Designing a minibinder against a Pseudoalteromonas solute-binding protein

An arginine on a surface loop is the landmark of this site, offering a binder a charged tip, a long aliphatic stem and backbone groups for hydrogen bonding. It belongs to our target, a family 3 bacterial extracellular solute-binding protein from Pseudoalteromonas, or possibly one domain of it. All structures and outcomes here are computed predictions, and none comes from an experiment.

The target sequence is: MSQQKEIEPPIRWVTDSWPNYTDKDGSGLYHELMRSVFHSGQELNVQYAPWLRALELVKSGNADFTGAMPLNSNYVMSQHIVLSQPISVLIKKAYLDSEILTQLPELVGVWRSGYRNELLSGELKSIVKGVPTESTDSGFNLVRHNRVDYLIDVRTILATHLAKQPDKLEFELVDIGSLNLYMAFSKSERGKRIAKQFDSRFAELKKSGKLAEIYNKYQQTLPSQL

The starting binder, 86 residues long, is: MSDLTKEELAEAFRNGEMTRDDFKDLFLLLFGEILERDDVNPEEIREMWRAFNDTEFDSLDEMKDFFSKYDGFEGFDFEEFFRSFR

Here is the predicted structure of the unmutated complex.
Amino acid sequence: MSQQKEIEPPIRWVTDSWPNYTDKDGSGLYHELMRSVFHSGQELNVQYAPWLRALELVKSGNADFTGAMPLNSNYVMSQHIVLSQPISVLIKKAYLDSEILTQLPELVGVWRSGYRNELLSGELKSIVKGVPTESTDSGFNLVRHNRVDYLIDVRTILATHLAKQPDKLEFELVDIGSLNLYMAFSKSERGKRIAKQFDSRFAELKKSGKLAEIYNKYQQTLPSQL
Amino acid sequence: MSDLTKEELAEAFRNGEMTRDDFKDLFLLLFGEILERDDVNPEEIREMWRAFNDTEFDSLDEMKDFFSKYDGFEGFDFEEFFRSFR
């Protein structure tokens, strides 16, 4: 029986390549974050793969982590939010007459099919009701034609679609929450240990102010945490 | 409420595994497709939504019957929508 080395094997990070996050030249927010978290004496290997393949490799234990992504029970998710995206409602200005969160229980919404659980969590899930739709355009048309009261999605998707519309001035985007993305680790014992290391080091970087410096360098807002 | 696809709901139906929440999810998928019709009256939509909040469905026929109470839905192809539930 061979003796295990005191130095653990390199950490295996698998990810798609996304501009300004995981550029193949080693630049981007996620690259700098991971170098800072997994610093000193511990080797970090990055492998690029298409997103679905990266997810399979981590799920099977053939890589240690990937992300960032919404919460998913197939993985050990980081305790910390790594990236946060505003969630908004798109609603006609004429129908917005008080604070949006007090209106939502009386209104009917629409969202892209398959995204309800991702877009809605906690309190929002209990007060948002409505129907799914096949696309942003279909959902927008339901609002335009008074078939539903609002369309809910990530703000940037709604803003991009609305900017193209000739009747855009009739509508308002109102932020109601956030889509939070986390790092995802293998459920293996090794993956669980690496997740704890990530969480501990992330918290240290946050407390020292280093995390804010990293995010600011890439023109990103450091996510709020509870 | 689950976030199951139409195909996943159809499989649950064929296996006799539909819960009340699954029937509600299926109704919402159906309602979403119906709401895209040009002939839908917005006031009826509001009334349908209020009625739906107090309704529980135990079968596909109950869903069809719900819509039969309102004008403008007689032309919707329920047979096509529910084809995978056979």
């Amino acid at each position: 029986m061979s003796q295990q080395k005191e130095i653990e094997p390199p950490i295996r990070w698998v990810t798609d390549s996304w501009p300004n996050y995981t550029d193949k030249d080693g630049s981007g927010l996620y690259h700098e974050l991971m170098r800072s978290v997994f610093h000193s004496g511990q080797e970090l290997n990055v492998q690029y793969a298409p997103w679905l393949r990266a997810l399979e490799l981590v799920k099977s234990g053939n890589a240690d982590f990937t992300g960032a992504m919404p919460l998913n029970s197939n993985y050990v998710m980081s305790q910390h939010i790594v990236l946060s995206q505003p969630i908004s409602v798109l609603i006609k200005k004429a129908y917005l007459d008080s604070e949006i969160l007090t209106q939502l229980p009386e209104l009917v919404g629409v969202w892209r099919s398959g995204y309800r659980n991702e877009l809605l969590s906690g309190e929002l899930k209990s007060i948002v009701k409505g129907v799914p739709t096949e696309s942003t355009d279909s959902g927008f048309n339901l609002v335009r034609h008074n078939r539903v009261d609002y369309l809910i999605d990530v703000r940037t998707i709604l803003a991009t679609h609305l900017a193209k519309q000739p009747d855009k001035l009739e509508f308002e985007l109102v932020d109601i929450g956030s889509l939070n993305l986390y790092m995802a680790f293998s459920k293996s014992e090794r993956g669980k240990r690496i997740a704890k290391q990530f969480d501990s080091r992330f918290a240290e970087l946050k407390k020292s102010g280093k995390l804010a410096e990293i995010y600011n360098k890439y023109q990103q807002t450091l996510p709020s945490q509870l | 409420m689950s976030d199951l696809t139409k195909e996943e709901l159809a499989e649950a139906f064929r296996n006799g595994e539909m819960t009340r929440d699954d029937f509600k999810d299926l109704f919402l998928l159906l309602f979403g497709e119906i709401l895209e019709r040009d002939d839908v009256n917005p006031e009826e939509i509001r009334e349908m939504w209020r009625a739906f909040n107090d309704t529980e469905f135990d079968s596909l026929d109950e869903m069809k019957d719900f819509f039969s109470k309102y004008d403008g839905f007689e032309g919707f192809d329920f047979e096509e929508f529910f084809r995978s539930f056979r």

Residues numbered above 86 belong to the target, and lower numbers to the binder unless stated otherwise. The landmark arginine is R147. At the start, L35, R37 and D38 make backbone hydrogen bonds with it, and I45 lies against it. Binder helix 2 covers V131 and P132 on a target strand. From helix 3, W49 rests on V108, G130 and V131, while R46 forms a salt bridge with D149. Near the binder's N terminus, D3 meets G114 and R116. Each design is compared with the running best, initially this starting binder.

Carrying K6Y, the binder is predicted to be weaker than the running best. K6, in helix 1, has no lasting contact with the target, yet with tyrosine there the binder cannot be placed reliably. The contacts do not explain the loss.

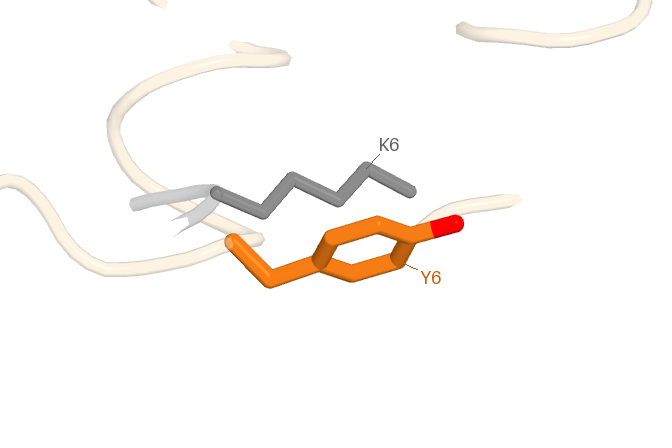
K6Y, with no target residue near enough to draw; close-ups show the old side chain in gray, the new in orange and target residues in blue. Dashes in these pictures mark polar contacts in a single prediction; only those that persist from model to model count as bonds in the text.

I45T gives essentially no change in predicted binding. The smaller, polar threonine gives up the helix 3 contact that isoleucine makes with R147. V40 moves against that arginine, perhaps compensating, while helix 2 loses contacts along V131 to T133. The starting binder stays.

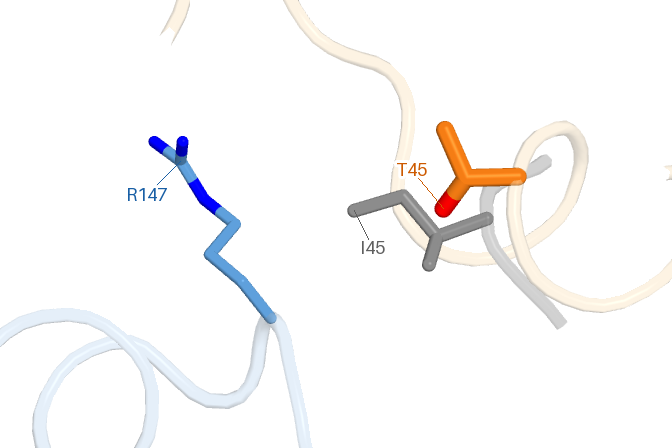
I45T beside the target's R147.

The design with L29M/N53Y is a large predicted improvement on the running best. In helix 2, methionine keeps leucine's contact with P132. In helix 3, tyrosine lies against K129, which asparagine only grazes, and an aromatic ring suits a lysine's aliphatic stem. The N-terminal region also engages further: M1 meets W111, D3 hydrogen-bonds to the N117 backbone, and K6 pairs with E134. F31 and L35 leave V131, and E36 loses its bond to T133. We cannot divide the credit between the mutations, and both are carried forward.

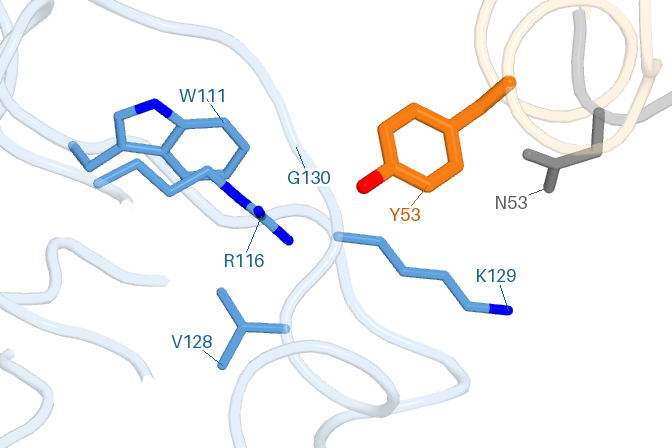
N53Y with the target's W111, R116 and V128 to G130.

With L35D, predicted binding deteriorates sharply. L35, in helix 2, lies against R147, and the aspartate variant has no dependable placement. An acid beside an arginine looks attractive, but this position probably needs nonpolar contact more than an opposite charge.

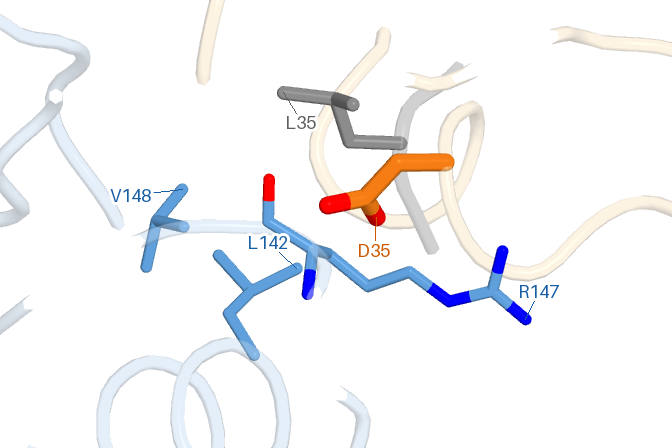
L35D laid onto the earlier design's pose, with the target's L142, R147 and V148.

Carrying L28Q, the binder is expected to be much weaker. L28 only brushes G130, V131 and P132, yet glutamine leaves the binding arrangement uncertain. A polar amide may suit this nonpolar stretch poorly, or the leucine may help hold helix 2 in place.

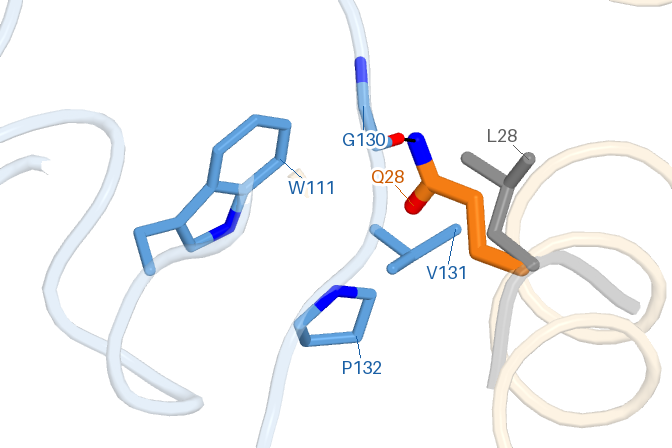
L28Q with the target's W111 and G130 to P132.

L35I/P42R makes a far worse binder in the prediction. Both original residues rest against R147, from helices 2 and 3 respectively, and the variant finds no convincing fit. Isoleucine branches closer to the backbone than leucine, and the new arginine brings positive charge toward R147. Either could be responsible.

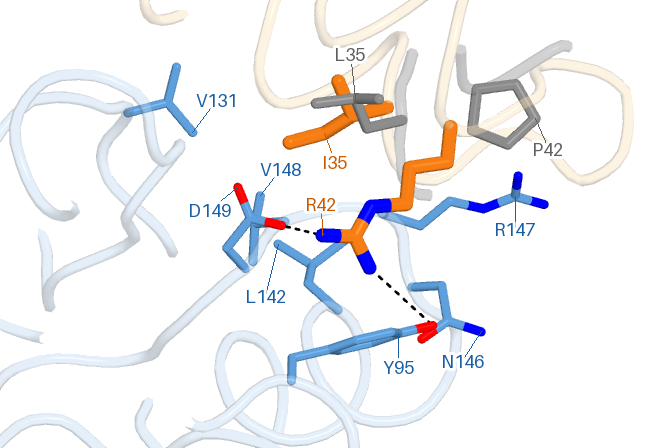
L35I/P42R with target residues including V131, L142, R147 and D149.

The design with K6R/L28N is a large predicted regression. K6 now forms a salt bridge with E134, and L28 skims the target strand. After mutation the complex is too uncertain to read. Arginine preserves the charge, so L28Q makes the polar asparagine the likelier culprit, though this pair cannot settle it.

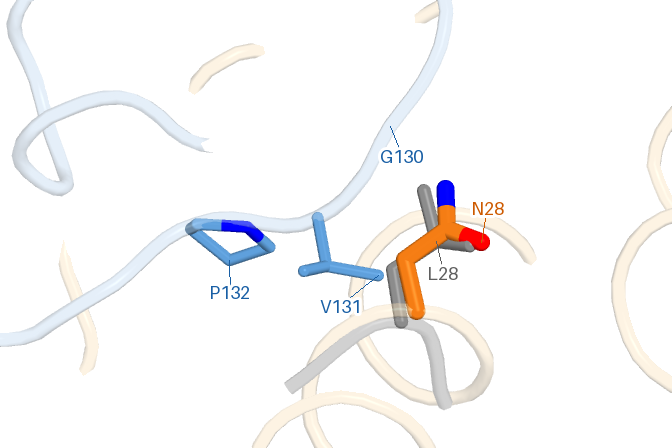
L28N with the target's G130, V131 and P132.

With Y53F, modelled binding falls steeply. Y53 lies along K129, and removing just its hydroxyl leaves no reliable placement. The contact with the lysine does not explain so large an effect.

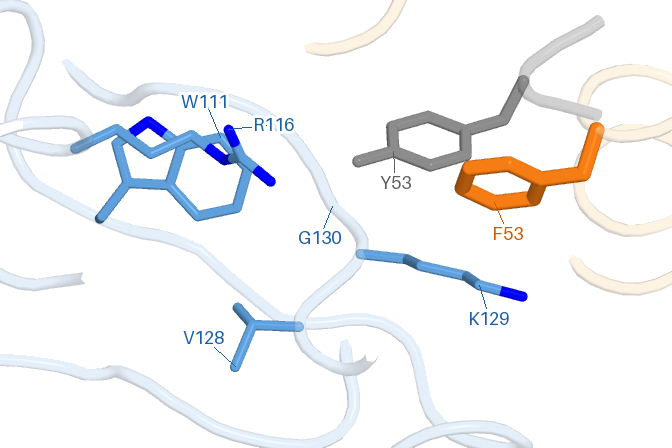
Y53F with the target's W111, R116 and V128 to G130.

Carrying G32F/R46H, the binder is predicted to be far weaker. G32, in helix 2, sits lightly against V131 and L142. R46 touches V108, hydrogen-bonds to the R147 backbone and pairs with D149. The variant has no trustworthy docked position. Phenylalanine may crowd the strand, and histidine, shorter and mostly neutral, may fail to replace the arginine, but the effects are inseparable here.

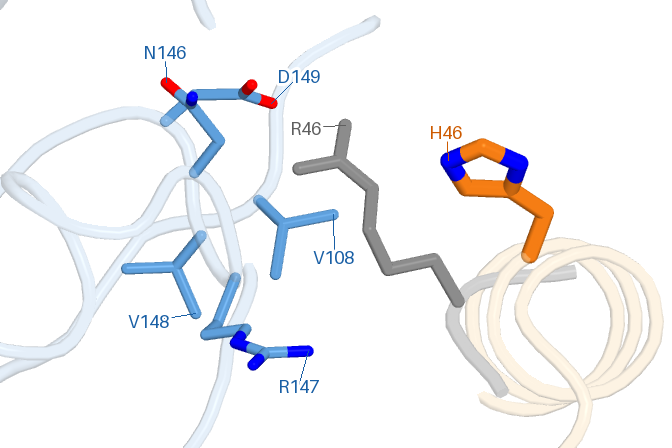
R46H laid onto the earlier design's pose, with the target's V108 and N146 to D149.

E8Q/D54E gives a much worse predicted binder. E8, in helix 1, just reaches the target's L52, and D54, in helix 3, just reaches K129. One mutation removes a charge and the other lengthens an acid, and together they leave the placement unresolved. Such faint contacts offer no clear reason.

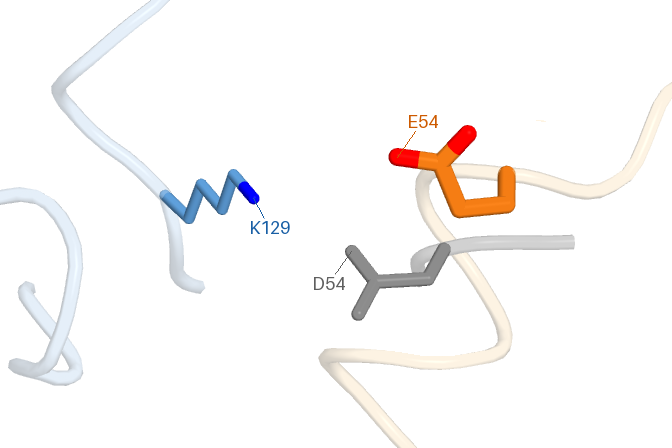
D54E beside the target's K129.

The design with Y53L is a major predicted step back. A branched aliphatic group replaces the ring against K129, and the binder again has no clear seat. Hydrophobicity alone is apparently insufficient here.

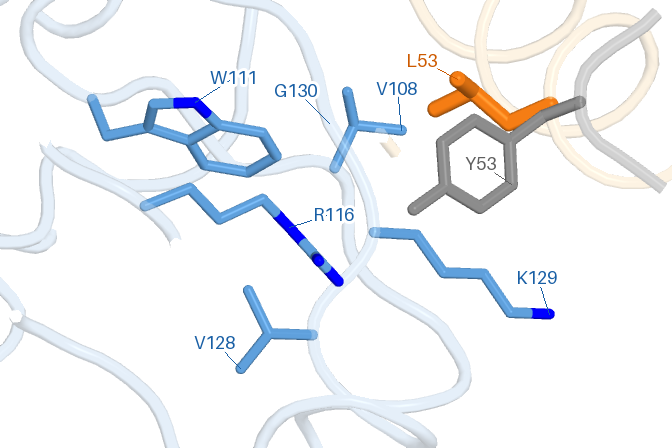
Y53L with target residues including V108, W111, K129 and G130.

With W49V, predicted binding improves. Tryptophan spans V108 and K129 to V131 and hydrogen-bonds to the G130 backbone, whereas valine keeps only V108 and G130. In exchange, L35 returns to V131, R46 bonds to the N146 backbone and R50 reaches E106, although M1 loses its contacts and K6 its salt bridge. A smaller side chain plausibly lets its neighbors settle closer to the target. W49V joins the running best.

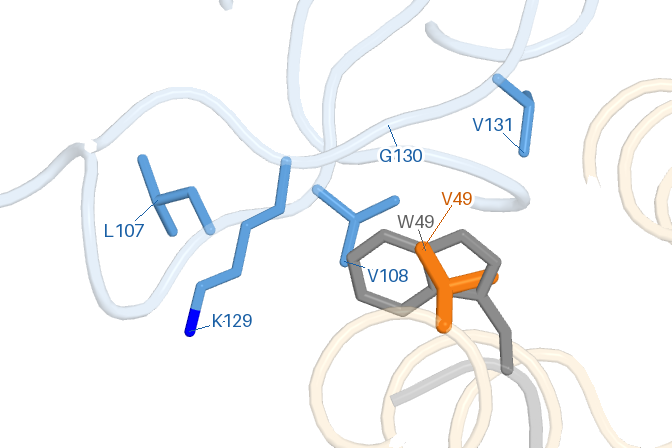
W49V with the target's L107, V108 and K129 to V131.

Carrying K69S, the binder is predicted to be stronger again. Neither lysine nor serine at this helix 4 position keeps contact with the target, so the interface does not account for the gain. The mutation is carried forward.

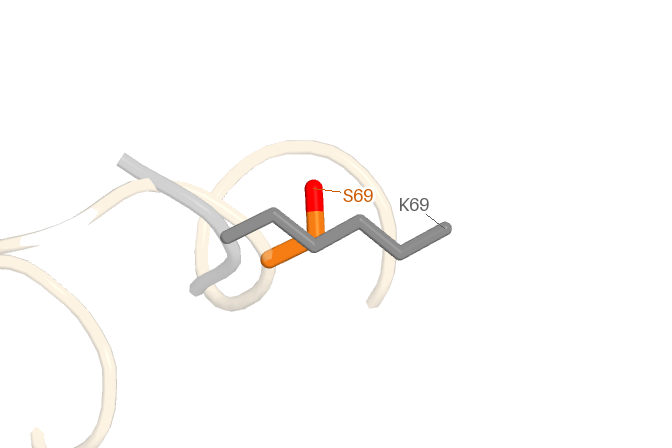
K69S, with no target residue near enough to draw.

K6Y, on this newer background, makes a far worse predicted binder. Lysine lightly touches S113 and E134, while tyrosine holds no contact. The binder shifts, and D3 loses its hold on G114 and R116. This position may help seat the N-terminal region despite doing little directly.

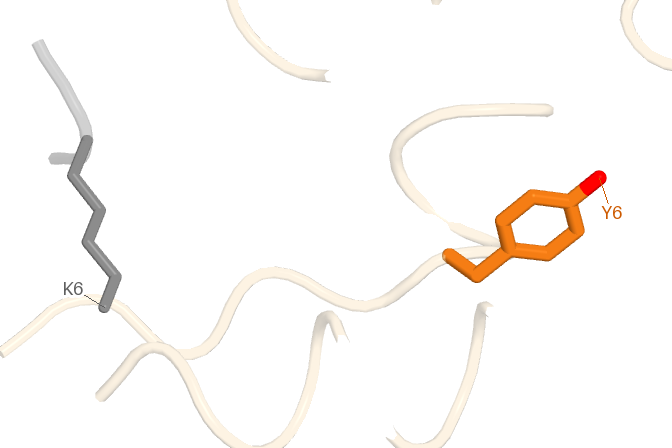
K6Y with the old binder laid onto the new pose and no target residue near enough to draw.

The design with D25L shows no real change in predicted binding. Aspartate here in helix 2 stays clear of the target, and leucine only grazes P132, probably burying too little surface to matter. M1 regains R116 while V49 loses contact with V131. The running best keeps D25.

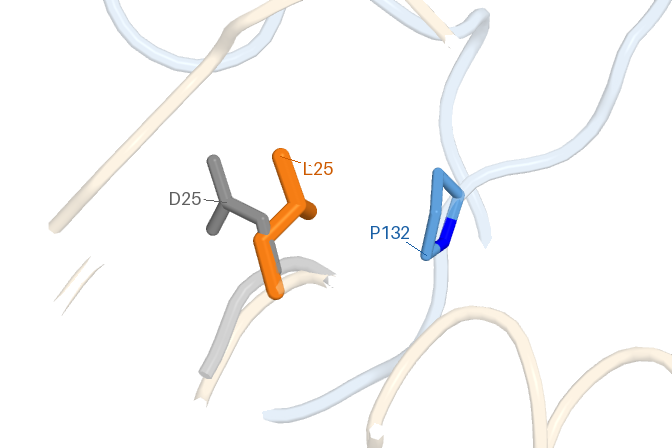
D25L beside the target's P132.

With G32N, computed binding deteriorates greatly. Glycine lies lightly against V131 and P132, and asparagine adds a hydrogen bond to the P132 backbone. The likely cost is crowding where helix 2 passes close to the strand, which would also fit G32F/R46H. A new hydrogen bond need not be a net gain.

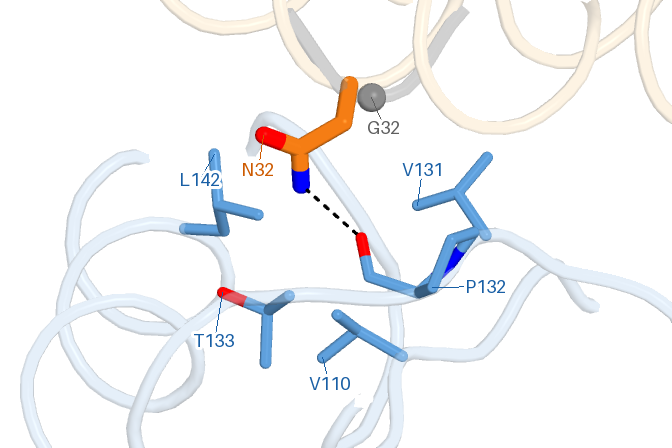
G32N with the target's V110, V131 to T133 and L142.

Carrying Y53A, the binder is predicted to be about as strong as the running best. Y53 by now touches K129 and G130 and hydrogen-bonds to the G130 backbone. Alanine retains only the K129 contact, and R50 leaves that lysine. On this background, then, the ring and hydroxyl appear dispensable. The running best keeps its tyrosine.

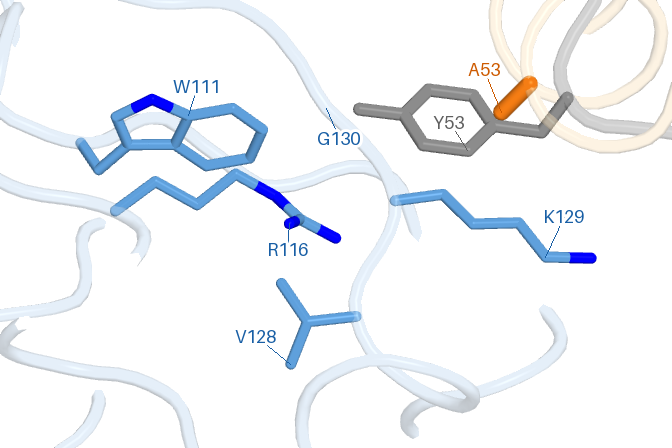
Y53A with the target's W111, R116 and V128 to G130.

Y53R gives a far worse predicted binder. Arginine still touches K129 but loses the interactions with G130, and R46 loses its salt bridge to D149. Since alanine also gives up G130 without penalty, the likelier problem is a long, positive side chain beside a lysine.

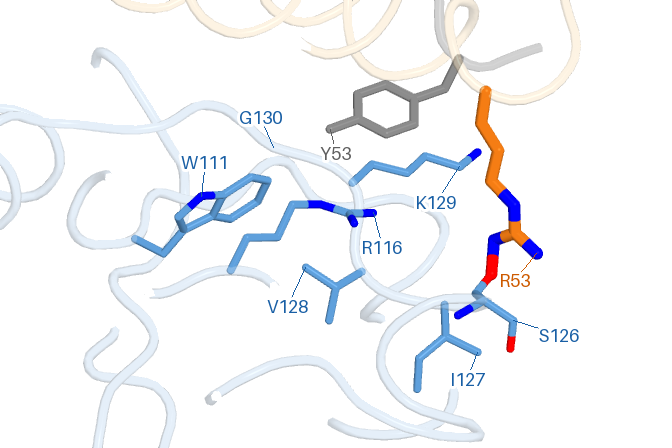
Y53R with the target's W111, R116 and S126 to G130.

The best design overall is L29M/W49V/N53Y/K69S, predicted to bind far better than the start, with a confidently modelled interface.

Its sequence is: MSDLTKEELAEAFRNGEMTRDDFKDLFLMLFGEILERDDVNPEEIREMVRAFYDTEFDSLDEMKDFFSSYDGFEGFDFEEFFRSFR

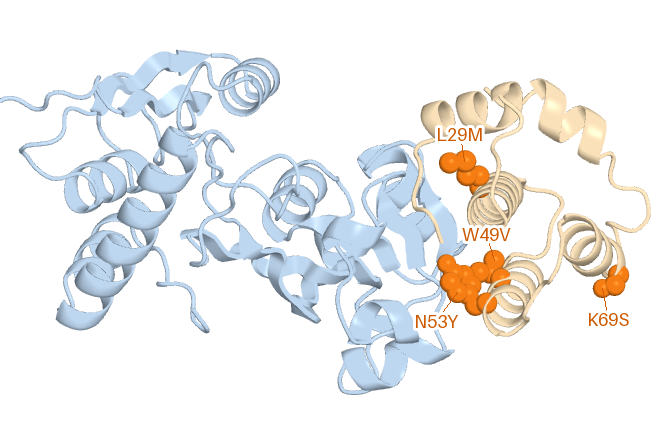
The final complex, with the target in pale blue, the binder in pale orange and side chains that differ from the start as orange spheres.

The predictions favor a binder that surrounds R147, with L35 and P42 against it and backbone hydrogen bonds through L35 and R37. R46 supplies the reach and charge to bond with the N146 and R147 backbone and pair with D149, though it is never mutated alone. Along the target strand, they favor nonpolar side chains of moderate size, with leucine at 28 and 35, methionine at 29 against P132, and valine over tryptophan at 49. Glycine at 32 leaves room for close approach.

At the edges, R50 meets E106, D54 pairs with K129, and D3 bonds to the backbone of R116 and N117. Position 53, against K129, accepts tyrosine or alanine, while phenylalanine and leucine fare badly on an earlier background, so no simple size rule applies. The predictions argue against arginine at 53, polar groups at 28, an acid at 35, added bulk at 32 and tyrosine at 6.